Interviewer: What surface does the binder cover on this arginine--tRNA ligase from Bacteroidota?

Designer: A largely hydrophobic face formed by helices and a neighbouring loop, with charged and polar residues around it. A 74-residue minibinder lays two helices across it. All structures and outcomes here are computed, with no experimental confirmation.

Interviewer: The target sequence is: MVGLGALKFYLLRVEPKKKMIFDPKESIDLHGFTATFIQYAHVRICSILRKNEVAYGNYTLGTPLAPLEKTLLLKVEQYPSILEQAAKEFNPSLICTYTFQLAQLFNSFFDKHNITHAESEEKKQLRLMLIKMIGHVIRNAMAQLGIEVPQKM

The starting binder, our first parent, is: LSFYERNAFAFLARYLDSLDDEEDAKLIYNAGRSLAFAYDEDSDEDSEEVKAMLKTLDSFYAEWKKKKKKRKAQ

The two are predicted to dock like this:
């Protein structure tokens, strides 16, 4: 039941000098601070993007950003700094924490915003772009940890 | 880079150029730069293509800032 990615994440998520006690069931918890939680979020993103094609047409741009859209953009903006800090401190747990928080934000965003039935084509496309950005950042961040993220589970 | 990924930068640049609010424009810009950073060198897509897309985004933001300063001066 415990996969290599779940084990890697479980070991990496603690700061290098802290003592840890391994719990195999915790390592795969879909609701916990785990690689499985993050991988599942990535699978959900991939599913949405497969079902929602980009529409090319005339639609008005420039609608102000909603609060959750701003929160997502801010989180994405942080990624280069997180990697720099993790490298400087030799502390990959910073990448684990960041990626988990990003996955949590995606889950909140998806639960609160109807991407398929957005109020406009502009907002639908913006939201699809936001989750695309999140999915790409998740995949890159997990790759830094040596953990594969699937497109399907 | 896939077709969708290449068009992501074009979409972000268009969205940025259309925004009036400075906070929103900066958020789109900075997220776009972070997205470019997340395009890993391990992919078949070349870093040169990503650099070209970044130049486009940077150019749009620079022009946006010029337009905003002119509006403030009026």
């Amino acid at each position: 039941m415990v996969g290599l990615g779940a084990l890697k994440f479980y070991l990496l998520r603690v700061e290098p000098k802290k003592k840890m006690i391994f719990d195999p069931k915790e390592s795969i918890d879909l609701h916990g601070f785990t690689a499985t939680f993050i991988q599942y979020a990535h699978v959900r993103i991939c599913s949405i993007l497969r079902k929602n094609e980009v529409a090319y047409g005339n639609y008005t741009l420039g609608t102000p950003l909603a609060p959750l859209e701003k929160t997502l953009l801010l989180k994405v903006e942080q990624y280069p700094s997180i990697l720099e800090q993790a490298a400087k401190e030799f502390n990959p747990s910073l990448i684990c924490t960041y990626t988990f928080q990003l996955a949590q934000l995606f889950n909140s965003f998806f639960d609160k915003h109807n991407i398929t039935h957005a109020e406009s084509e502009e907002k639908k496309q913006l939201r699809l772009m936001l989750i695309k950005m999140i999915g790409h950042v998740i995949r890159n961040a997990m790759a830094q940890l040596g953990i594969e993220v699937p497109q399907k589970m | 880079l896939s077709f969708y990924e290449r068009n992501a930068f074009a979409f972000l640049a268009r969205y940025l150029d259309s925004l009036d609010d400075e906070e929103d424009a900066k958020l789109i810009y900075n997220a776009g730069r972070s997205l470019a950073f997340a395009y890993d060198e391990d992919s078949d897509e070349d870093s040169e293509e990503v650099k070209a897309m970044l130049k486009t985004l940077d150019s749009f933001y620079a022009e946006w800032k010029k337009k905003k300063k002119k509006r403030k001066a009026q």

What does L12V/D24M do?

Designer: Predicted binding is far weaker, and the mutant has no reliable pose. In the parent, L12 touches the target's M133, while D24 forms a salt bridge with the target's K70 and a hydrogen bond to the L65 backbone. Valine has less reach and methionine has no charge, so either change could be responsible.

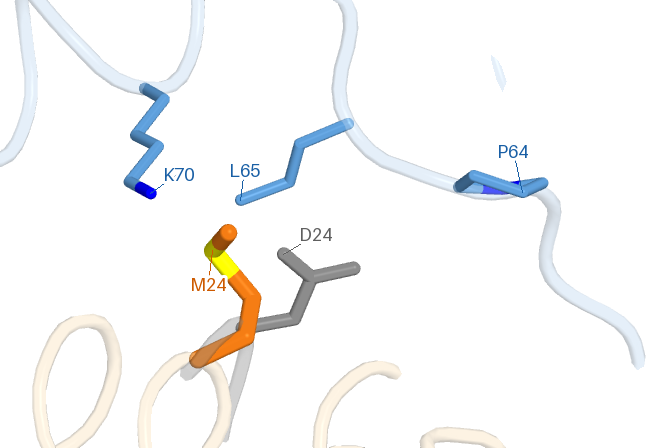
D24M beside the target's P64, L65 and K70, with the old side chain gray, the new one orange and target residues blue. Each close-up shows one of several predicted models, with close polar atoms joined by dashes; the description keeps to bonds found in a majority of the models.

Interviewer: And D40M, in the second helix?

Designer: Computed binding goes up, so this becomes the parent. The contacts don't explain it: D40 only grazes the target's N140, and M40 has no lasting partner.

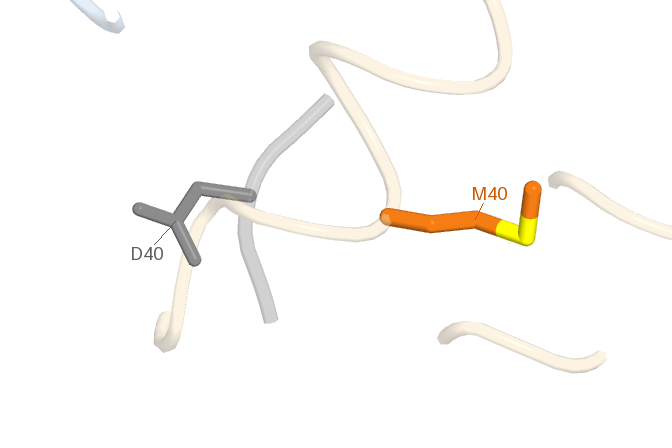
D40M with the old binder overlaid on the new pose, and no target residue near enough to draw.

Interviewer: What about N7R/D24E?

Designer: Predicted affinity is much lower. R7 lies against the target's Y56, as N7 does, and E24 keeps the bonds to K70 and L65 while adding contact with P64. However, binder Y15 loses its hydrogen bond to the target's E122, and binder L27 leaves L65. A longer side chain may shift the fit, though I can't say which.

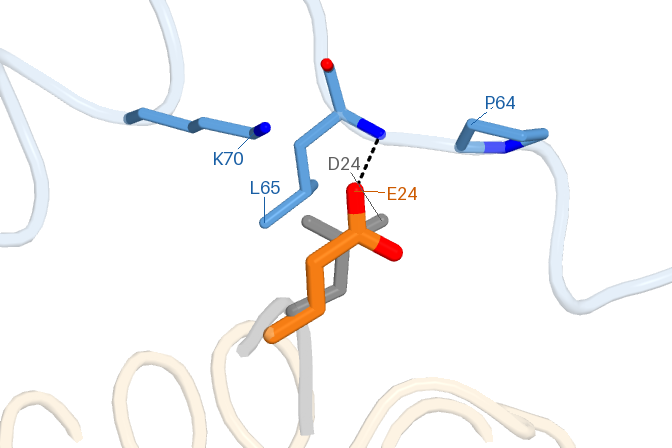
D24E with the target's P64, L65 and K70.

Interviewer: How does A8S/A38V/E41L fare?

Designer: It is a better predicted binder, and all three changes carry forward. In the first helix, S8 settles against the target's M129 and hydrogen-bonds to K132. In the second, V38 adds the target's H136 and V137 to alanine's partners, Y79 and N140, while L41 sits more firmly against N140 than glutamate does. Fuller packing plausibly helps, but no single change can take the credit.

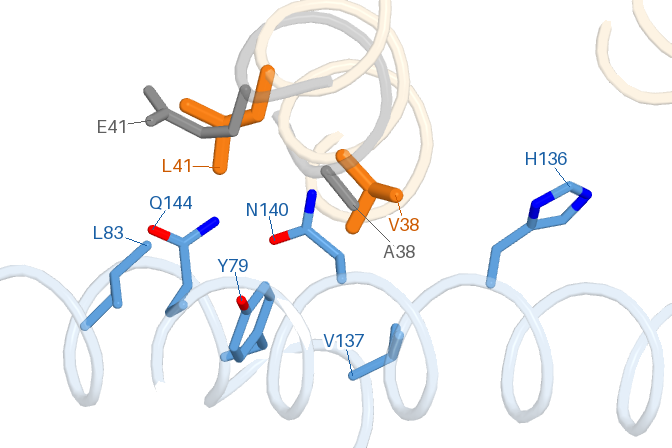
A38V and E41L among the target's Y79, L83, H136, V137, N140 and Q144.

Interviewer: What happens with N7L/V38L?

Designer: Computed binding drops sharply. L7 makes closer contact with the target's Y56, and L38 keeps valine's partners, but binder S34 comes away from the target's V76. Leucine at 38 may push the helix outward, although N7L could also contribute.

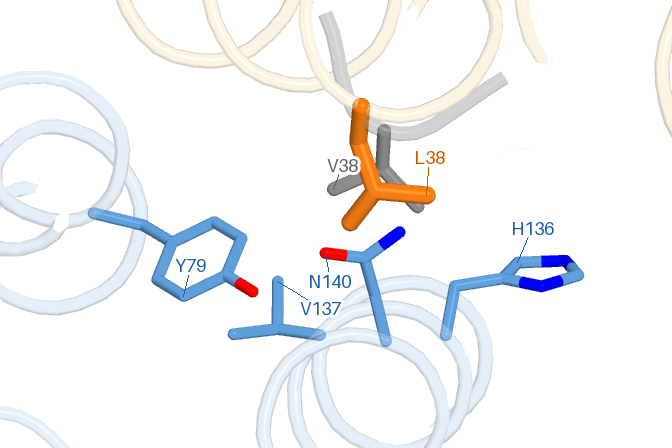
V38L with the target's Y79, H136, V137 and N140.

Interviewer: And F11G/D24E/A31P?

Designer: That is predicted to weaken binding greatly, leaving no dependable pose. Glycine removes a ring that rests on the target's Y59, Q125, L126 and M129. Proline can disrupt the helix where A31 meets the target's L73 and M133, and the acid facing K70 grows longer. Their effects can't be separated.

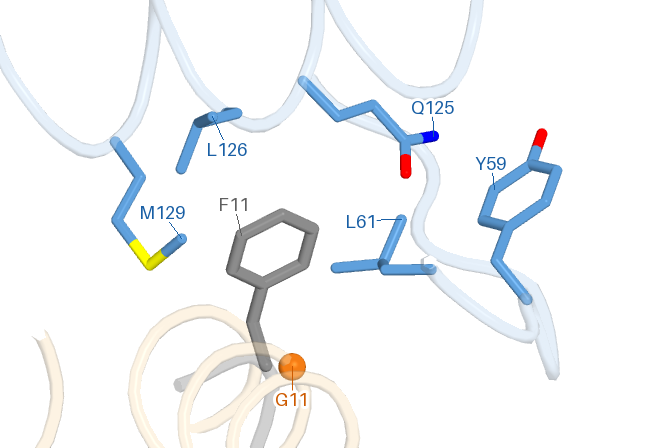
F11G with the target's Y59, L61, Q125, L126 and M129.

Interviewer: What does S34A do?

Designer: Predicted binding is about the same, and the parent keeps serine. S34 hydrogen-bonds to the target backbone at V76 and E77, whereas alanine simply nestles against those residues and P80. The hydroxyl seems dispensable, perhaps because alanine fits the space and suits a helix.

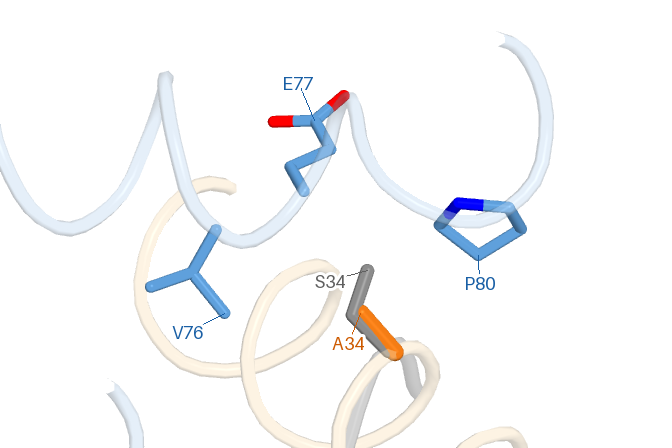
S34A beside the target's V76, E77 and P80.

Interviewer: How about V38A/L41F?

Designer: Predicted affinity is lower. Alanine at 38 gives up the target's H136 and V137, and F41 meets L83 instead of N140. Binder A31 also loses the target's M133. This fits valine filling its site better, though phenylalanine may share the blame.

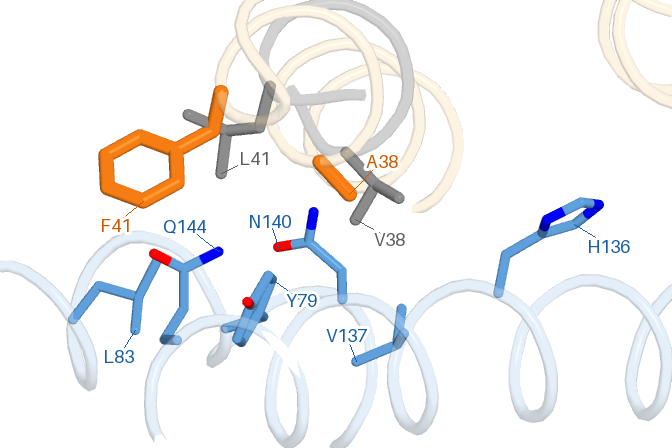
V38A and L41F with the target's Y79, L83, H136, V137 and N140.

Interviewer: What comes of F11L/L35F/V38Y?

Designer: It is a far poorer predicted binder, with no trustworthy placement on the target. Position 11 loses its ring, while rings arrive at 35, facing the target's M133 and H136, and at 38, between Y79 and V137. Crowding is a plausible cause, as is lost packing at 11.

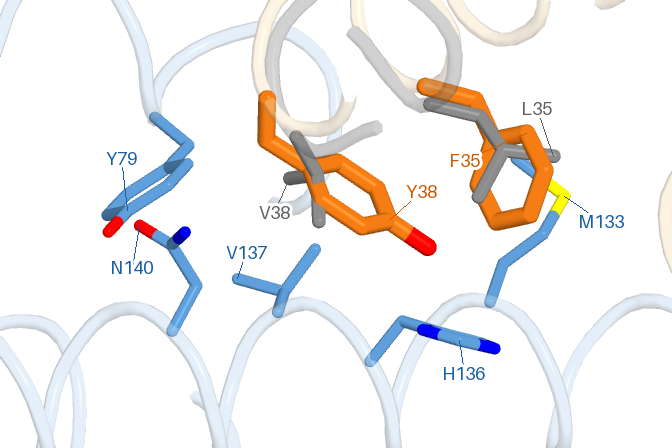
V38Y and L35F with the target's Y79, M133, H136, V137 and N140.

Interviewer: And N30Y/V38Q?

Designer: Computed binding goes down a long way. Y30 still touches the target's E77 but lacks asparagine's hydrogen bond to it. Q38 gains a hydrogen bond to the target's V137 backbone, yet brings a long polar group into a partly hydrophobic site. Binder E23 also loses a salt bridge to the target's K70. Either change might cause the drop.

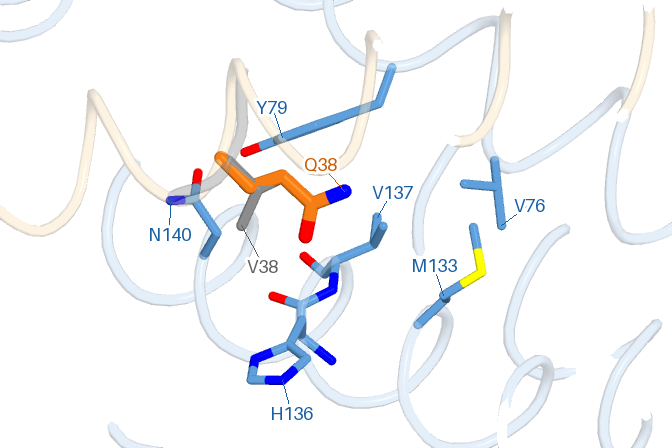
V38Q with the target's Y79, H136, V137 and N140.

Interviewer: What about N7L/L12R/D42F?

Designer: Predicted binding is much weaker, and the pose is uncertain. Arginine puts a charge where L12 meets the target's hydrophobic M133, and phenylalanine removes the salt bridge from D42 to the target's R139. Both look costly, while the effect of L7, near the target's Y56, is unresolved.

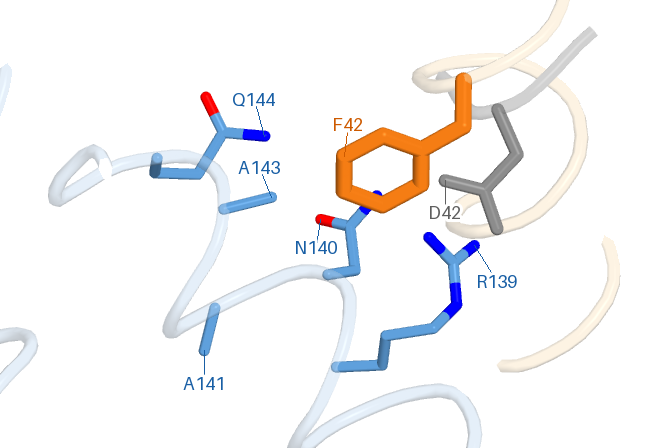
D42F overlaid on the parent's pose, near the target's R139, N140 and Q144.

Interviewer: And L35P?

Designer: This change alone is predicted to weaken binding severely. Leucine lies against the target's M133 and H136, whereas proline touches P80. Binder F37 now reaches the target's M133, and several first-helix contacts disappear. Proline probably distorts the second helix and shifts the whole binder.

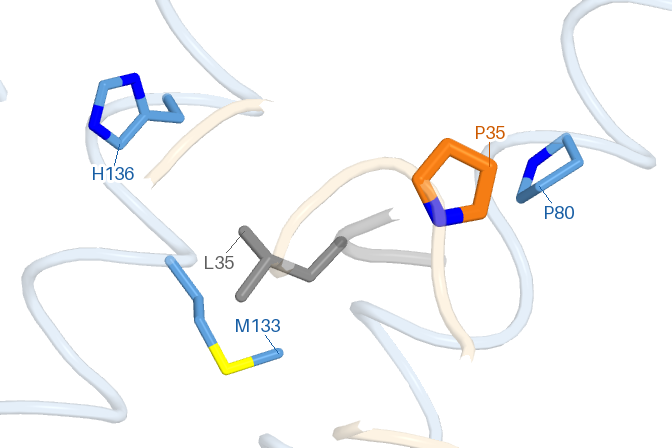
L35P with the target's P80, M133 and H136.

Interviewer: How does E5D/A31Y do?

Designer: Predicted affinity is far lower. D5 gains a salt bridge to the target's K132, and Y31 reaches beyond L73 and M133 to V76 and L130. But binder S8 loses M129 and K132, and binder I28 loses L73. The large ring may wedge the surfaces apart, though E5D could play a part.

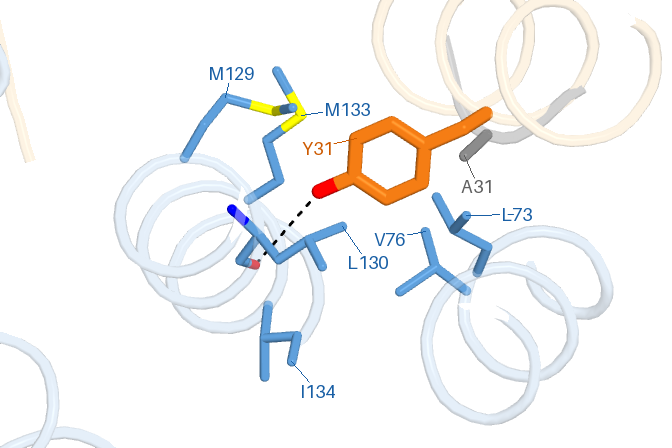
A31Y among the target's L73, V76, L130 and M133.

Interviewer: What does R14E do?

Designer: Computed binding is essentially unchanged, so the parent stands. Arginine leans on the target's L61, while glutamate hydrogen-bonds to Y56. This spot beside the target's loop appears to accept either charge.

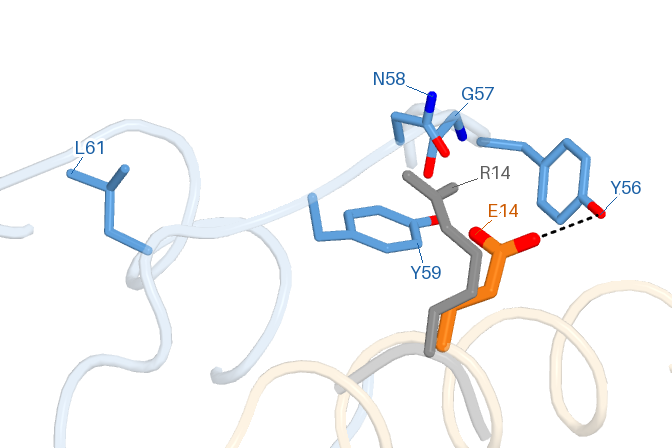
R14E near the target's Y56, Y59 and L61.

Interviewer: And F11Y/L12V/F37P?

Designer: The mutant is a much poorer predicted binder. Y11 leaves the target's Y59 and L126 for V54 and Y56, while V12 keeps M133 and adds M129. P37 retains the target's P80 but loses the ring's contacts with Y79 and L83. Lost packing and a disturbed helix are likely contributors, though none of the changes is isolated.

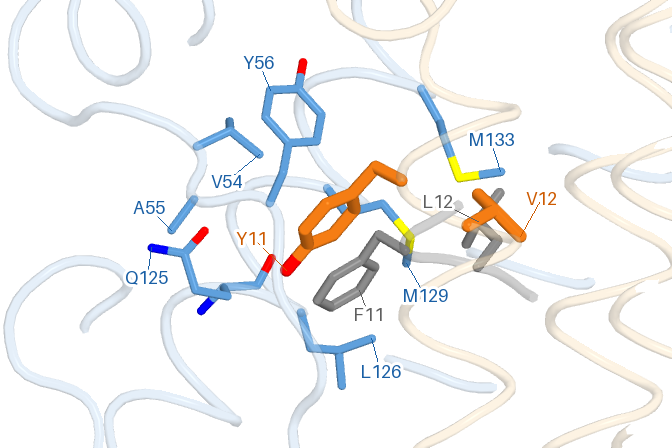
F11Y and L12V with the target's V54, Y56, Q125, L126, M129 and M133.

Interviewer: What about Y4D/S18G?

Designer: Predicted binding is stronger, and both changes are kept. Y4 hydrogen-bonds to the target's E53 and, through its backbone, to K132. D4 instead forms a salt bridge with K132 and a hydrogen bond to Y56, although binder S8 loses its bond to K132. G18 only brushes the target's L61, where serine rests, and binder Y15 gains contact with G62. The charge pairing may help, but so may the extra room at 18.

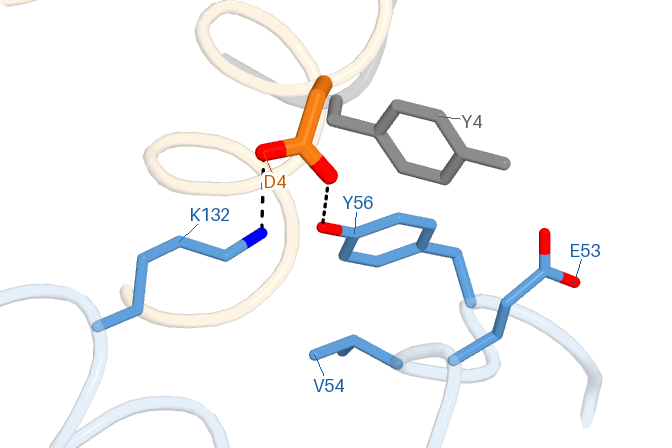
Y4D with the target's E53, V54, Y56 and K132.

Interviewer: Which design comes out best overall?

Designer: That one, carrying Y4D/A8S/S18G/A38V/D40M/E41L. Its predicted binding is far stronger than the starting binder's, and its interface is modelled with confidence.

Its sequence is: LSFDERNSFAFLARYLDGLDDEEDAKLIYNAGRSLAFVYMLDSDEDSEEVKAMLKTLDSFYAEWKKKKKKRKAQ

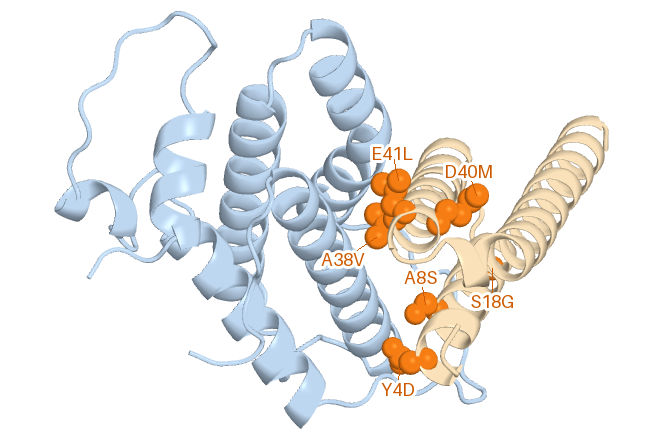
The whole final complex, with the target pale blue, the binder pale orange and side chains that differ from the start as orange spheres.

Interviewer: So what does this target want from a binder?

Designer: The predictions favor a close hydrophobic fit. That means binder F11 and L12 over the target's L126, M129 and M133, Y15 by L61 and E122, L27 and I28 by L73, L35 against M133 and H136, and F37 on Y79 and P80. Small residues suit binder positions 31 and 34, and compact valine suits 38.

Around that core, they favor binder aspartates at 4, 24 and 42, facing the target's K132, K70 and R139, and N30 bonding to E77. Methionine beats aspartate at 40, and 14 tolerates either charge. Most of these preferences are inferred from contacts or combined changes, so they are tentative. The predictions argue against proline in the second helix, bulk at 31 or 38, and charge against the target's M133. They also warn against extra contacts that cost the binder its fit elsewhere.